# Binding an exposed strand on a META domain protein

An exposed strand offers a binder backbone hydrogen bonds, but water competes for them, and the side chains nearby need partners of their own. On this target, a META domain-containing protein from unclassified Methylocystis, the site mixed glycines and alanines with oily methionines and charged arginines. All structures and binding outcomes here were computed, not measured.

Target sequence: MRLFATGAAYALLALFSVTTARAADDSIVGEWRVERLDGAPLVPGSTATMQFAADGRVGGKGSCNRYGSGYTIDGDSISFTGAMATRMACAPALMRQEARFLSVFSGEARWTIDHDTLTLKGETGVIVHAKRSTRG

Starting minibinder, 75 residues: QTLAERFRKLVKENGLSILEAIEILRREKVSFILEVYVEDGKVRFALNGEELDDLEADEEEMQFFRDFFGDDLEQ

In silico complex, binder last:
């Protein structure tokens, strides 16, 4: 057997990896706590979270309400489809924060991860910065 | 026509359940936010902020929403 045949087999495997390995589930999948929205910290004492599941679901707490959506990844873009949320009233500042945060799920967003920080930039111009949650 | 008017037609005119209409929009990659809330003891819906006060969930759909949202739908 010549080494060239072995090299061709590796090249074919590499081509398969390139064409099929575009799901970014190995980096966005997990739990995230929102720290900043449009560059400002959240309302004191409030919480907004995102859990991205490997099966293409995302959900969490928007501040007052639970929400969920589908997502798909295509390179630097993430598409959100079918977002659902409850509509409980709470303090006006929290409702404004929640509406702004949830607007990231109203279409496509650009996503990046730098260490343990996820940045989402939505079509509405919303910018979400979230830290990966450490869980036991 | 708004997405809410389209959604209403899927349910009222085409006879789809709310969950079936959601799935159609998801398959078409339509972006939307559906709000699910309790008003006057009934579950109500708004799509992209437009209220759909003439739509009602059936018993199976109610169980899905309760499981999905938990205490947020408590009344």
């Amino acid at each position: 057997m010549r080494l060239f045949a072995t090299g061709a087999a590796y090249a074919l495997l590499a081509l398969f990896s390139v064409t099929t390995a575009r799901a970014a589930d190995d980096s966005i999948v997990g739990e995230w706590r929102v720290e900043r929205l449009d560059g400002a910290p959240l309302v004191p004492g409030s919480t907004a979270t995102m859990q991205f599941a490997a099966d293409g679901r995302v959900g969490g707490k928007g501040s007052c309400n639970r929400y969920g959506s589908g997502y798909t990844i295509d390179g630097d873009s993430i598409s959100f489809t079918g977002a659902m949320a409850t509509r409980m009233a709470c303090a006006p500042a929290l409702m404004r924060q929640e509406a702004r945060f949830l607007s990231v799920f109203s279409g496509e967003a650009r996503w990046t991860i730098d260490h343990d920080t996820l940045t989402l930039k939505g079509e509405t111009g919303v910018i979400v910065h979230a830290k990966r949650s450490t869980r036991g | 026509q708004t997405l809410a008017e389209r959604f209403r037609k899927l349910v009222k005119e085409n006879g789809l359940s709310i969950l079936e209409a959601i799935e159609i929009l998801r398959r078409e990659k339509v972006s939307f936010i559906l709000e699910v809330y309790v008003e006057d003891g009934k579950v109500r819906f708004a799509l992209n902020g437009e209220e759909l006060d003439d739509l009602e969930a059936d018993e199976e759909e109610m169980q899905f929403f309760r499981d999905f949202f938990g205490d947020d739908l408590e009344q």

At the start, the binder's first strand paired with the backbone of target A83 and A85, while phenylalanines from its third helix gathered around target M84. Each step made substitutions in the working design, the best binder up to that point.

## The loops and the paired strand

Step 1 introduced the loop substitutions S31H and D72L, written here as S31->H and D72->L, and the result was a decline in predicted binding. The histidine gained a hydrogen bond to the backbone of target F80 and rested against target G107. The leucine still touched target R66, but gave up aspartate's hydrogen bonds to target T86 and the R66 backbone, along with contact to target M88. Those losses may have outweighed the gain, though neither substitution was tested alone.

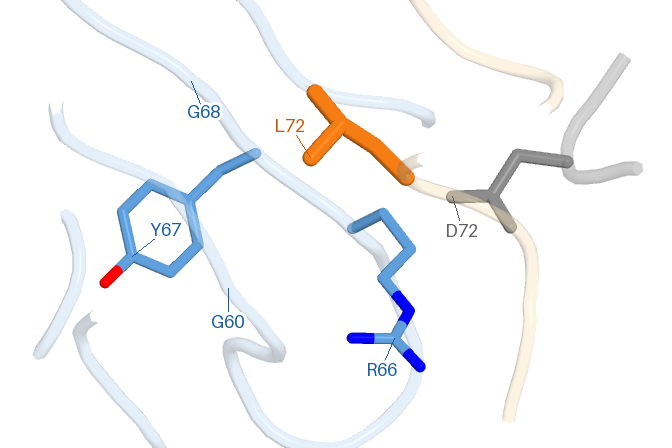
D72->L near target R66, Y67 and G68, with the old binder laid onto the new pose, the old side chain gray, the new one orange and target residues blue. Each close-up shows one of several predicted models, with close polar atoms joined by dashes; a bond that most other predictions lack is treated as absent in the text.

I'd call step 2, L34->E in the first strand with F68->D in the third helix, a loser for modelled binding. Position 34 kept its backbone pairing, but binder residues 64 and 68 both left target M84, even as binder I22 and F65 reached it. Placing carboxylates around a nonpolar methionine was probably costly.

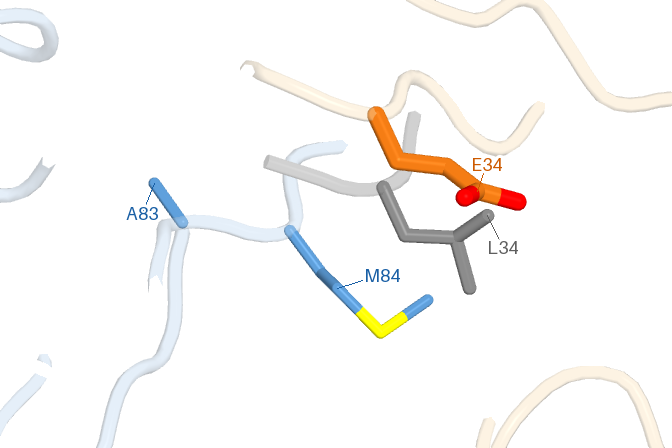
L34->E beside target A83 and M84.

Judged against the working design, D72->E in step 3 conferred diminished predicted binding. Glutamate formed a salt bridge with target K61 but lost the hydrogen bonds to target R66 and T86, and binder L73 slipped off target T86. With the charge unchanged, the extra methylene seemed to misplace the carboxylate.

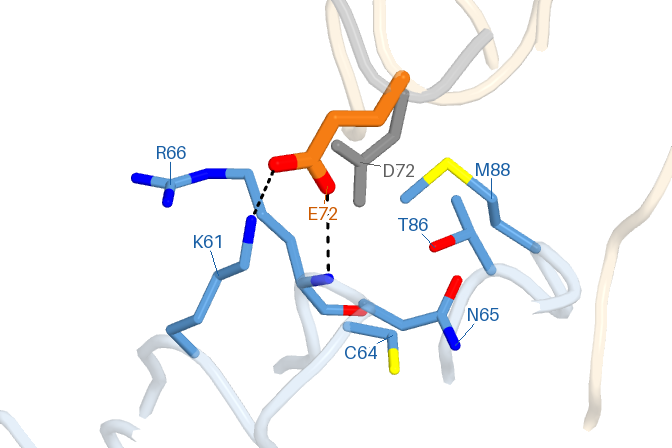
D72->E among target K61, R66, T86 and M88.

The F32->D variant of step 4 was one to drop, computed to bind far worse. In the loop before the first strand, phenylalanine had lain against target G82 and paired its backbone with target A83. Aspartate made no lasting contact, and distant binder D72 lost its hydrogen bonds too. Glycine leaves flat backbone exposed, which plausibly suited a ring better than a charge.

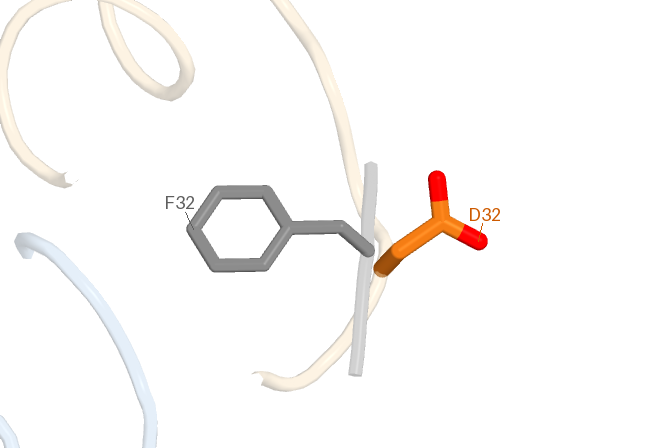
F32->D, with the old binder laid onto the new pose and no target residue near enough to draw.

Step 5 brought in I33->M and L73->K, and expected binding fell. In the strand, methionine extended its reach beyond target A83 to M84 and L102. In the tail loop, lysine lost leucine's contact with target T86, and neighboring D72 lost its hydrogen bonds. The disturbed loop was a plausible cause, although the two effects could not be separated.

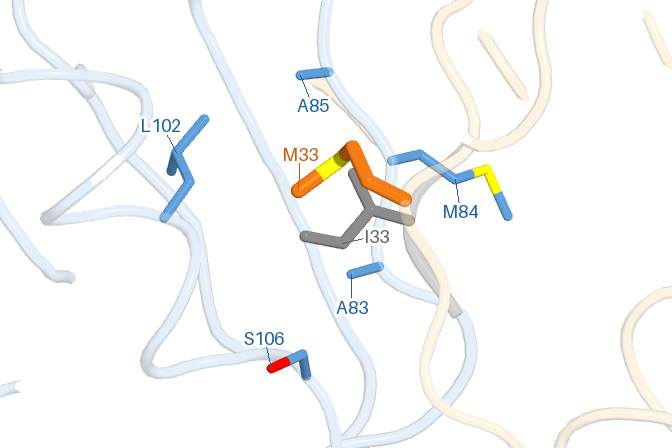
I33->M near target A83, M84 and L102.

I'd call step 6, E35->R in the first strand, a winner for predicted binding. Glutamate had formed a salt bridge with target R87. Arginine still lay along that residue, but also touched target A85, hydrogen-bonded to the backbone of target T86 and formed a salt bridge with target E98. Binder V36 extended the strand pairing to target R87. A long, positive side chain apparently reached partners worth more than the original charge pair, and this became the working design.

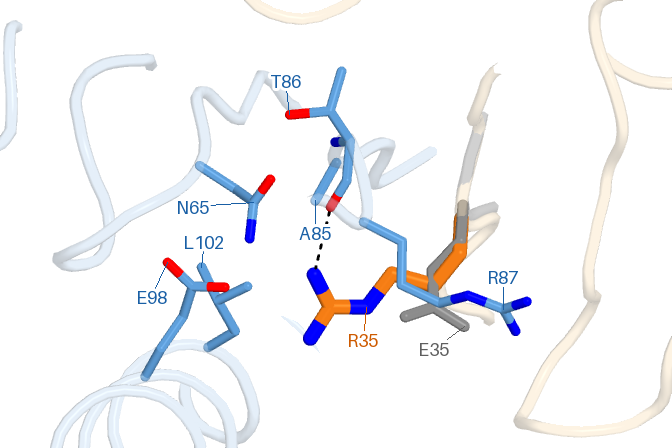
E35->R among target A85, T86, R87 and E98.

Against this new working design, D72->E in step 7 conferred greatly diminished computed binding. Glutamate again reached target K61, and this time kept the bond to the backbone of target R66. It nevertheless lost target T86 and M88, as every replacement here had, suggesting that those contacts mattered.

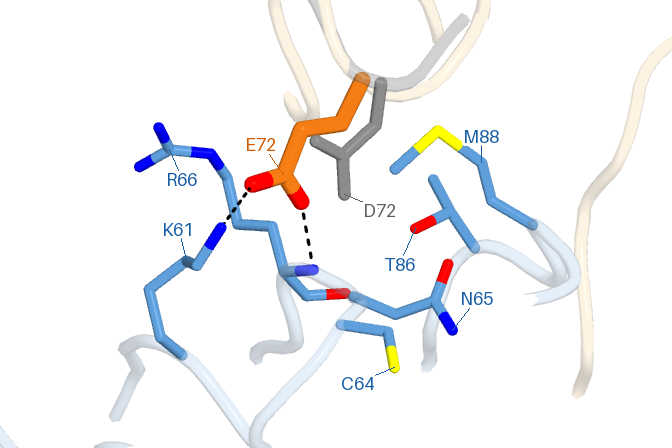
D72->E near target K61, N65, R66 and T86.

Step 8's F32->L variant was discarded, with far worse predicted binding. Leucine made backbone hydrogen bonds to target A83 and S106 but no longer covered target G82. Elsewhere, the bonds from binder V36 to target R87 and from binder D72 to target T86 disappeared. Being nonpolar was apparently not enough to replace the flat ring.

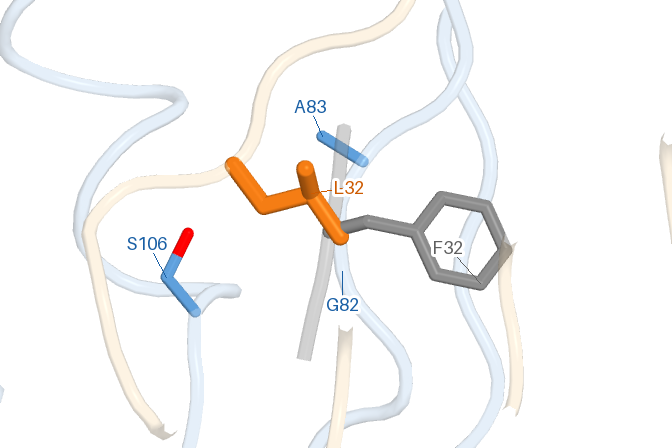
F32->L beside target G82, A83 and S106.

## Around target R87

Introducing A46->V in the second strand, in step 9, gave a steep decline in modelled binding. Alanine had only grazed target R87, whereas valine pressed against it, and binder D72 lost its hydrogen bond to target T86 while L73 lost contact there. The branched side chain may have nudged the binder out of position.

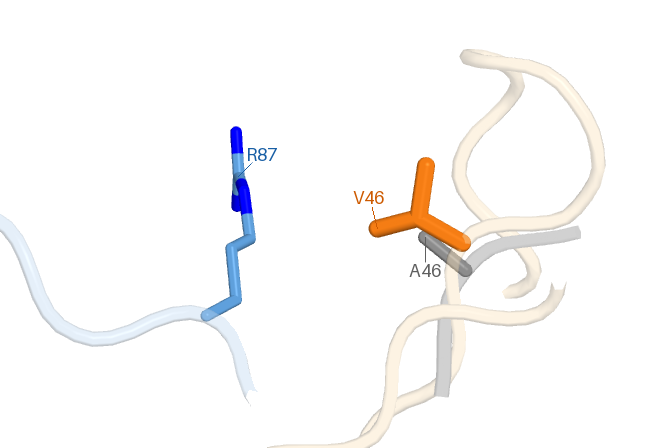
A46->V beside target R87.

I'd count step 10, Y37->F with E61->D, a winner for expected binding, and both substitutions were carried forward. In the first strand, the ring stayed against target R87 but lost the hydrogen bond to it. Binder position 61, in the third helix, had no stable target contact before or after. The contacts did not explain the gain, and neither substitution could claim it alone.

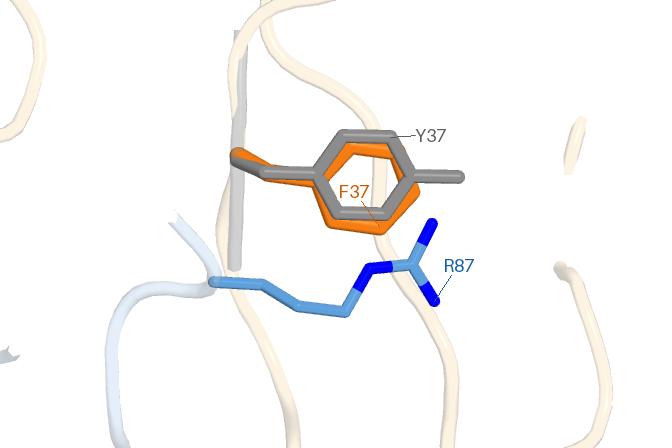
Y37->F beside target R87.

Compared with the working design, R35->I in step 11 weakened predicted binding. Isoleucine suits strands and still touched target A85 and R87, but its hydrocarbon side chain could neither bond to the backbone of target T86 nor pair with target E98.

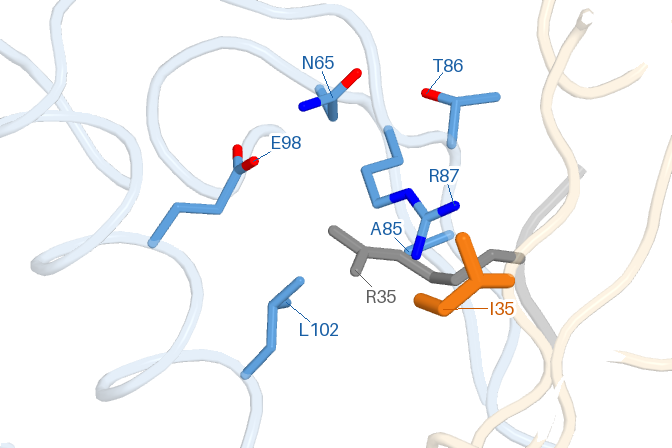
R35->I among target A85, T86, R87 and E98.

The E51->D variant of step 12 was dropped, as it was computed to bind worse. This loop position formed a salt bridge with target R87 either way, so the contacts left the decline unexplained. The shorter reach may have strained the pairing.

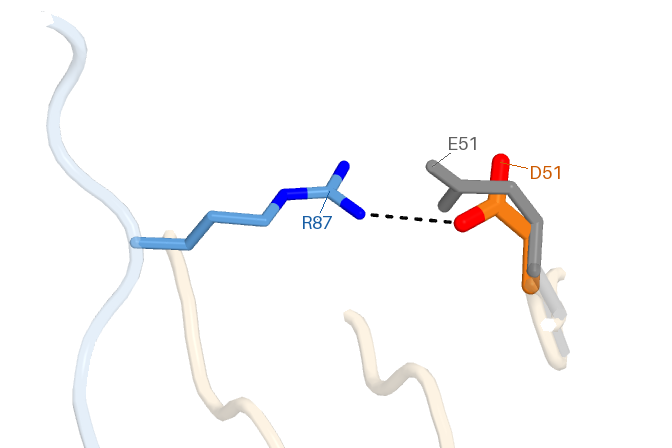
E51->D beside target R87, with the old binder laid onto the new pose.

Step 13 introduced R35->A, and predicted binding declined. Alanine retained only the contact with target R87. Like isoleucine, it lacked the polar links to target T86 and E98, supporting the inference that these were the source of arginine's advantage.

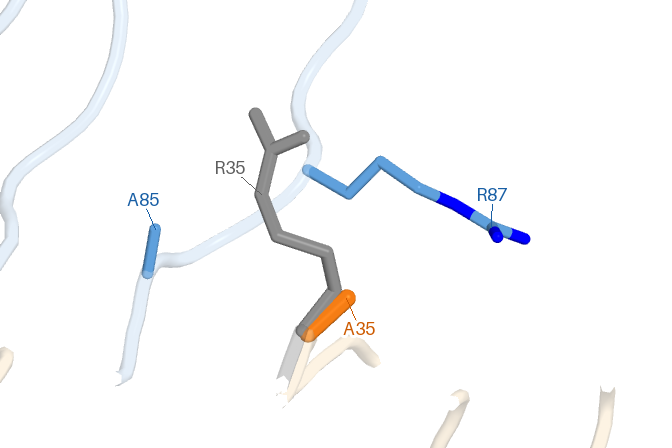
R35->A near target A85 and R87, with the old binder laid onto the new pose.

## The helices and an adjoining loop

I'd call step 14, F68->L in the third helix, roughly neutral for modelled binding. Leucine stayed against target G68 while losing target Y67, so a smaller nonpolar group seemed sufficient here. The working design kept its phenylalanine.

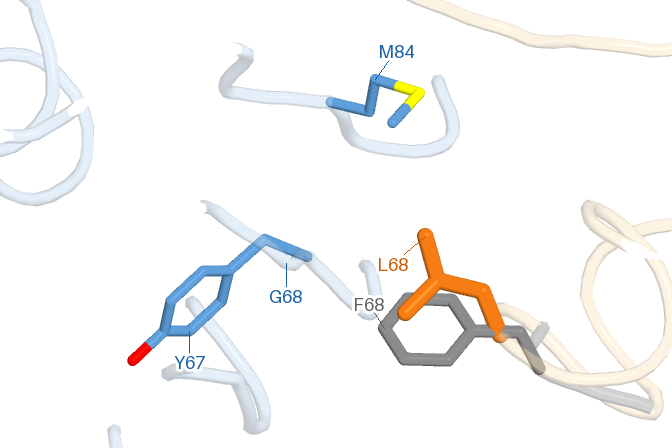
F68->L near target Y67, G68 and M84.

Judged against the working design, K29->G in step 15 conferred improved predicted binding and was kept. Both residues merely brushed target T81, but binder R26 gained a hydrogen bond to that residue's backbone. Glycine allows unusual backbone angles, which may have let this loop seat the adjacent helix better.

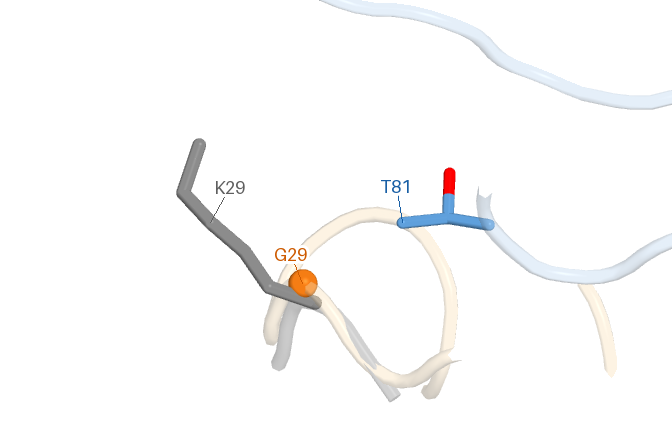
K29->G beside target T81.

The variant with I22->S and F69->E, in step 16, was rejected, with far worse computed binding. Serine in the second helix lost isoleucine's contact with target M84. In the third helix, phenylalanine had spanned target R66, M84, A85 and T86, whereas glutamate scarcely reached R66. Binder R26 also lost its bonds to the target backbone. Together, the polar replacements probably stripped away much of the nonpolar cover around target M84.

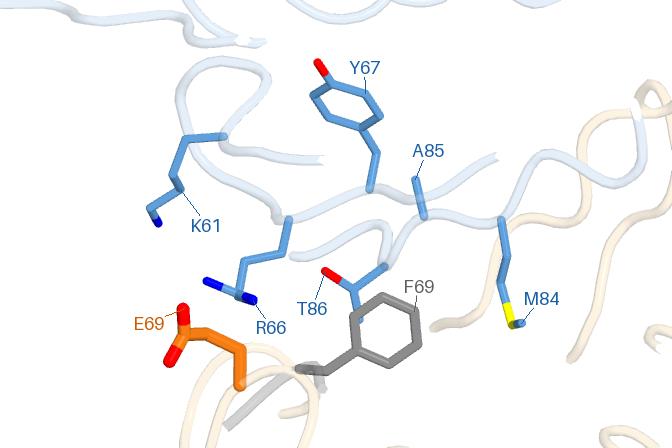
F69->E among target R66, M84, A85 and T86.

## The interface as a whole

The best design came from step 15 and carried K29->G, E35->R, Y37->F and E61->D. It was predicted to bind far better than the start, with a confidently modelled interface.

Final sequence: QTLAERFRKLVKENGLSILEAIEILRREGVSFILRVFVEDGKVRFALNGEELDDLEADEEDMQFFRDFFGDDLEQ

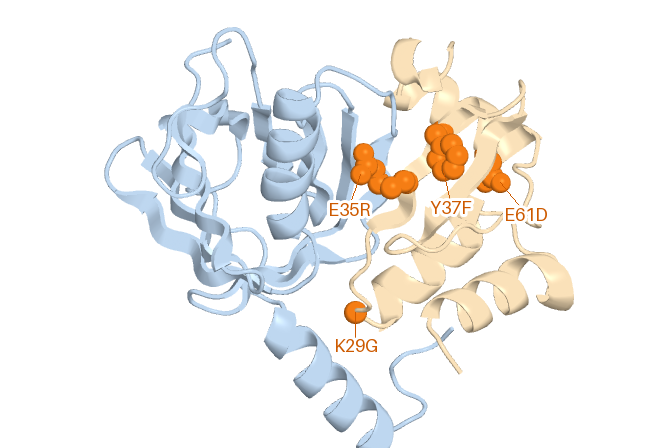
The final complex, with the target pale blue, the binder pale orange and side chains that differ from the start as orange spheres.

The predictions favored a binder whose residues 32, 34 and 36 paired backbones with target A83, A85 and R87, and whose nonpolar I22, L34, F64 and F69 surrounded target M84, although the evidence for that cluster came from paired substitutions. They favored an aromatic ring at binder position 32 over target G82, arginine at 35 reaching target T86 and E98, and a short aspartate at 72 bonding to target R66 and T86.

Near target R87, the preferred binder had a small alanine at 46, glutamate at 51 and a ring at 37. Glycine suited loop position 29, and position 68 tolerated leucine. The changes to avoid, by these predictions, were new charges around target M84, losing the ring at 32, adding bulk at 46, removing the polar tip at 35, and altering the length of the acids at 51 and 72.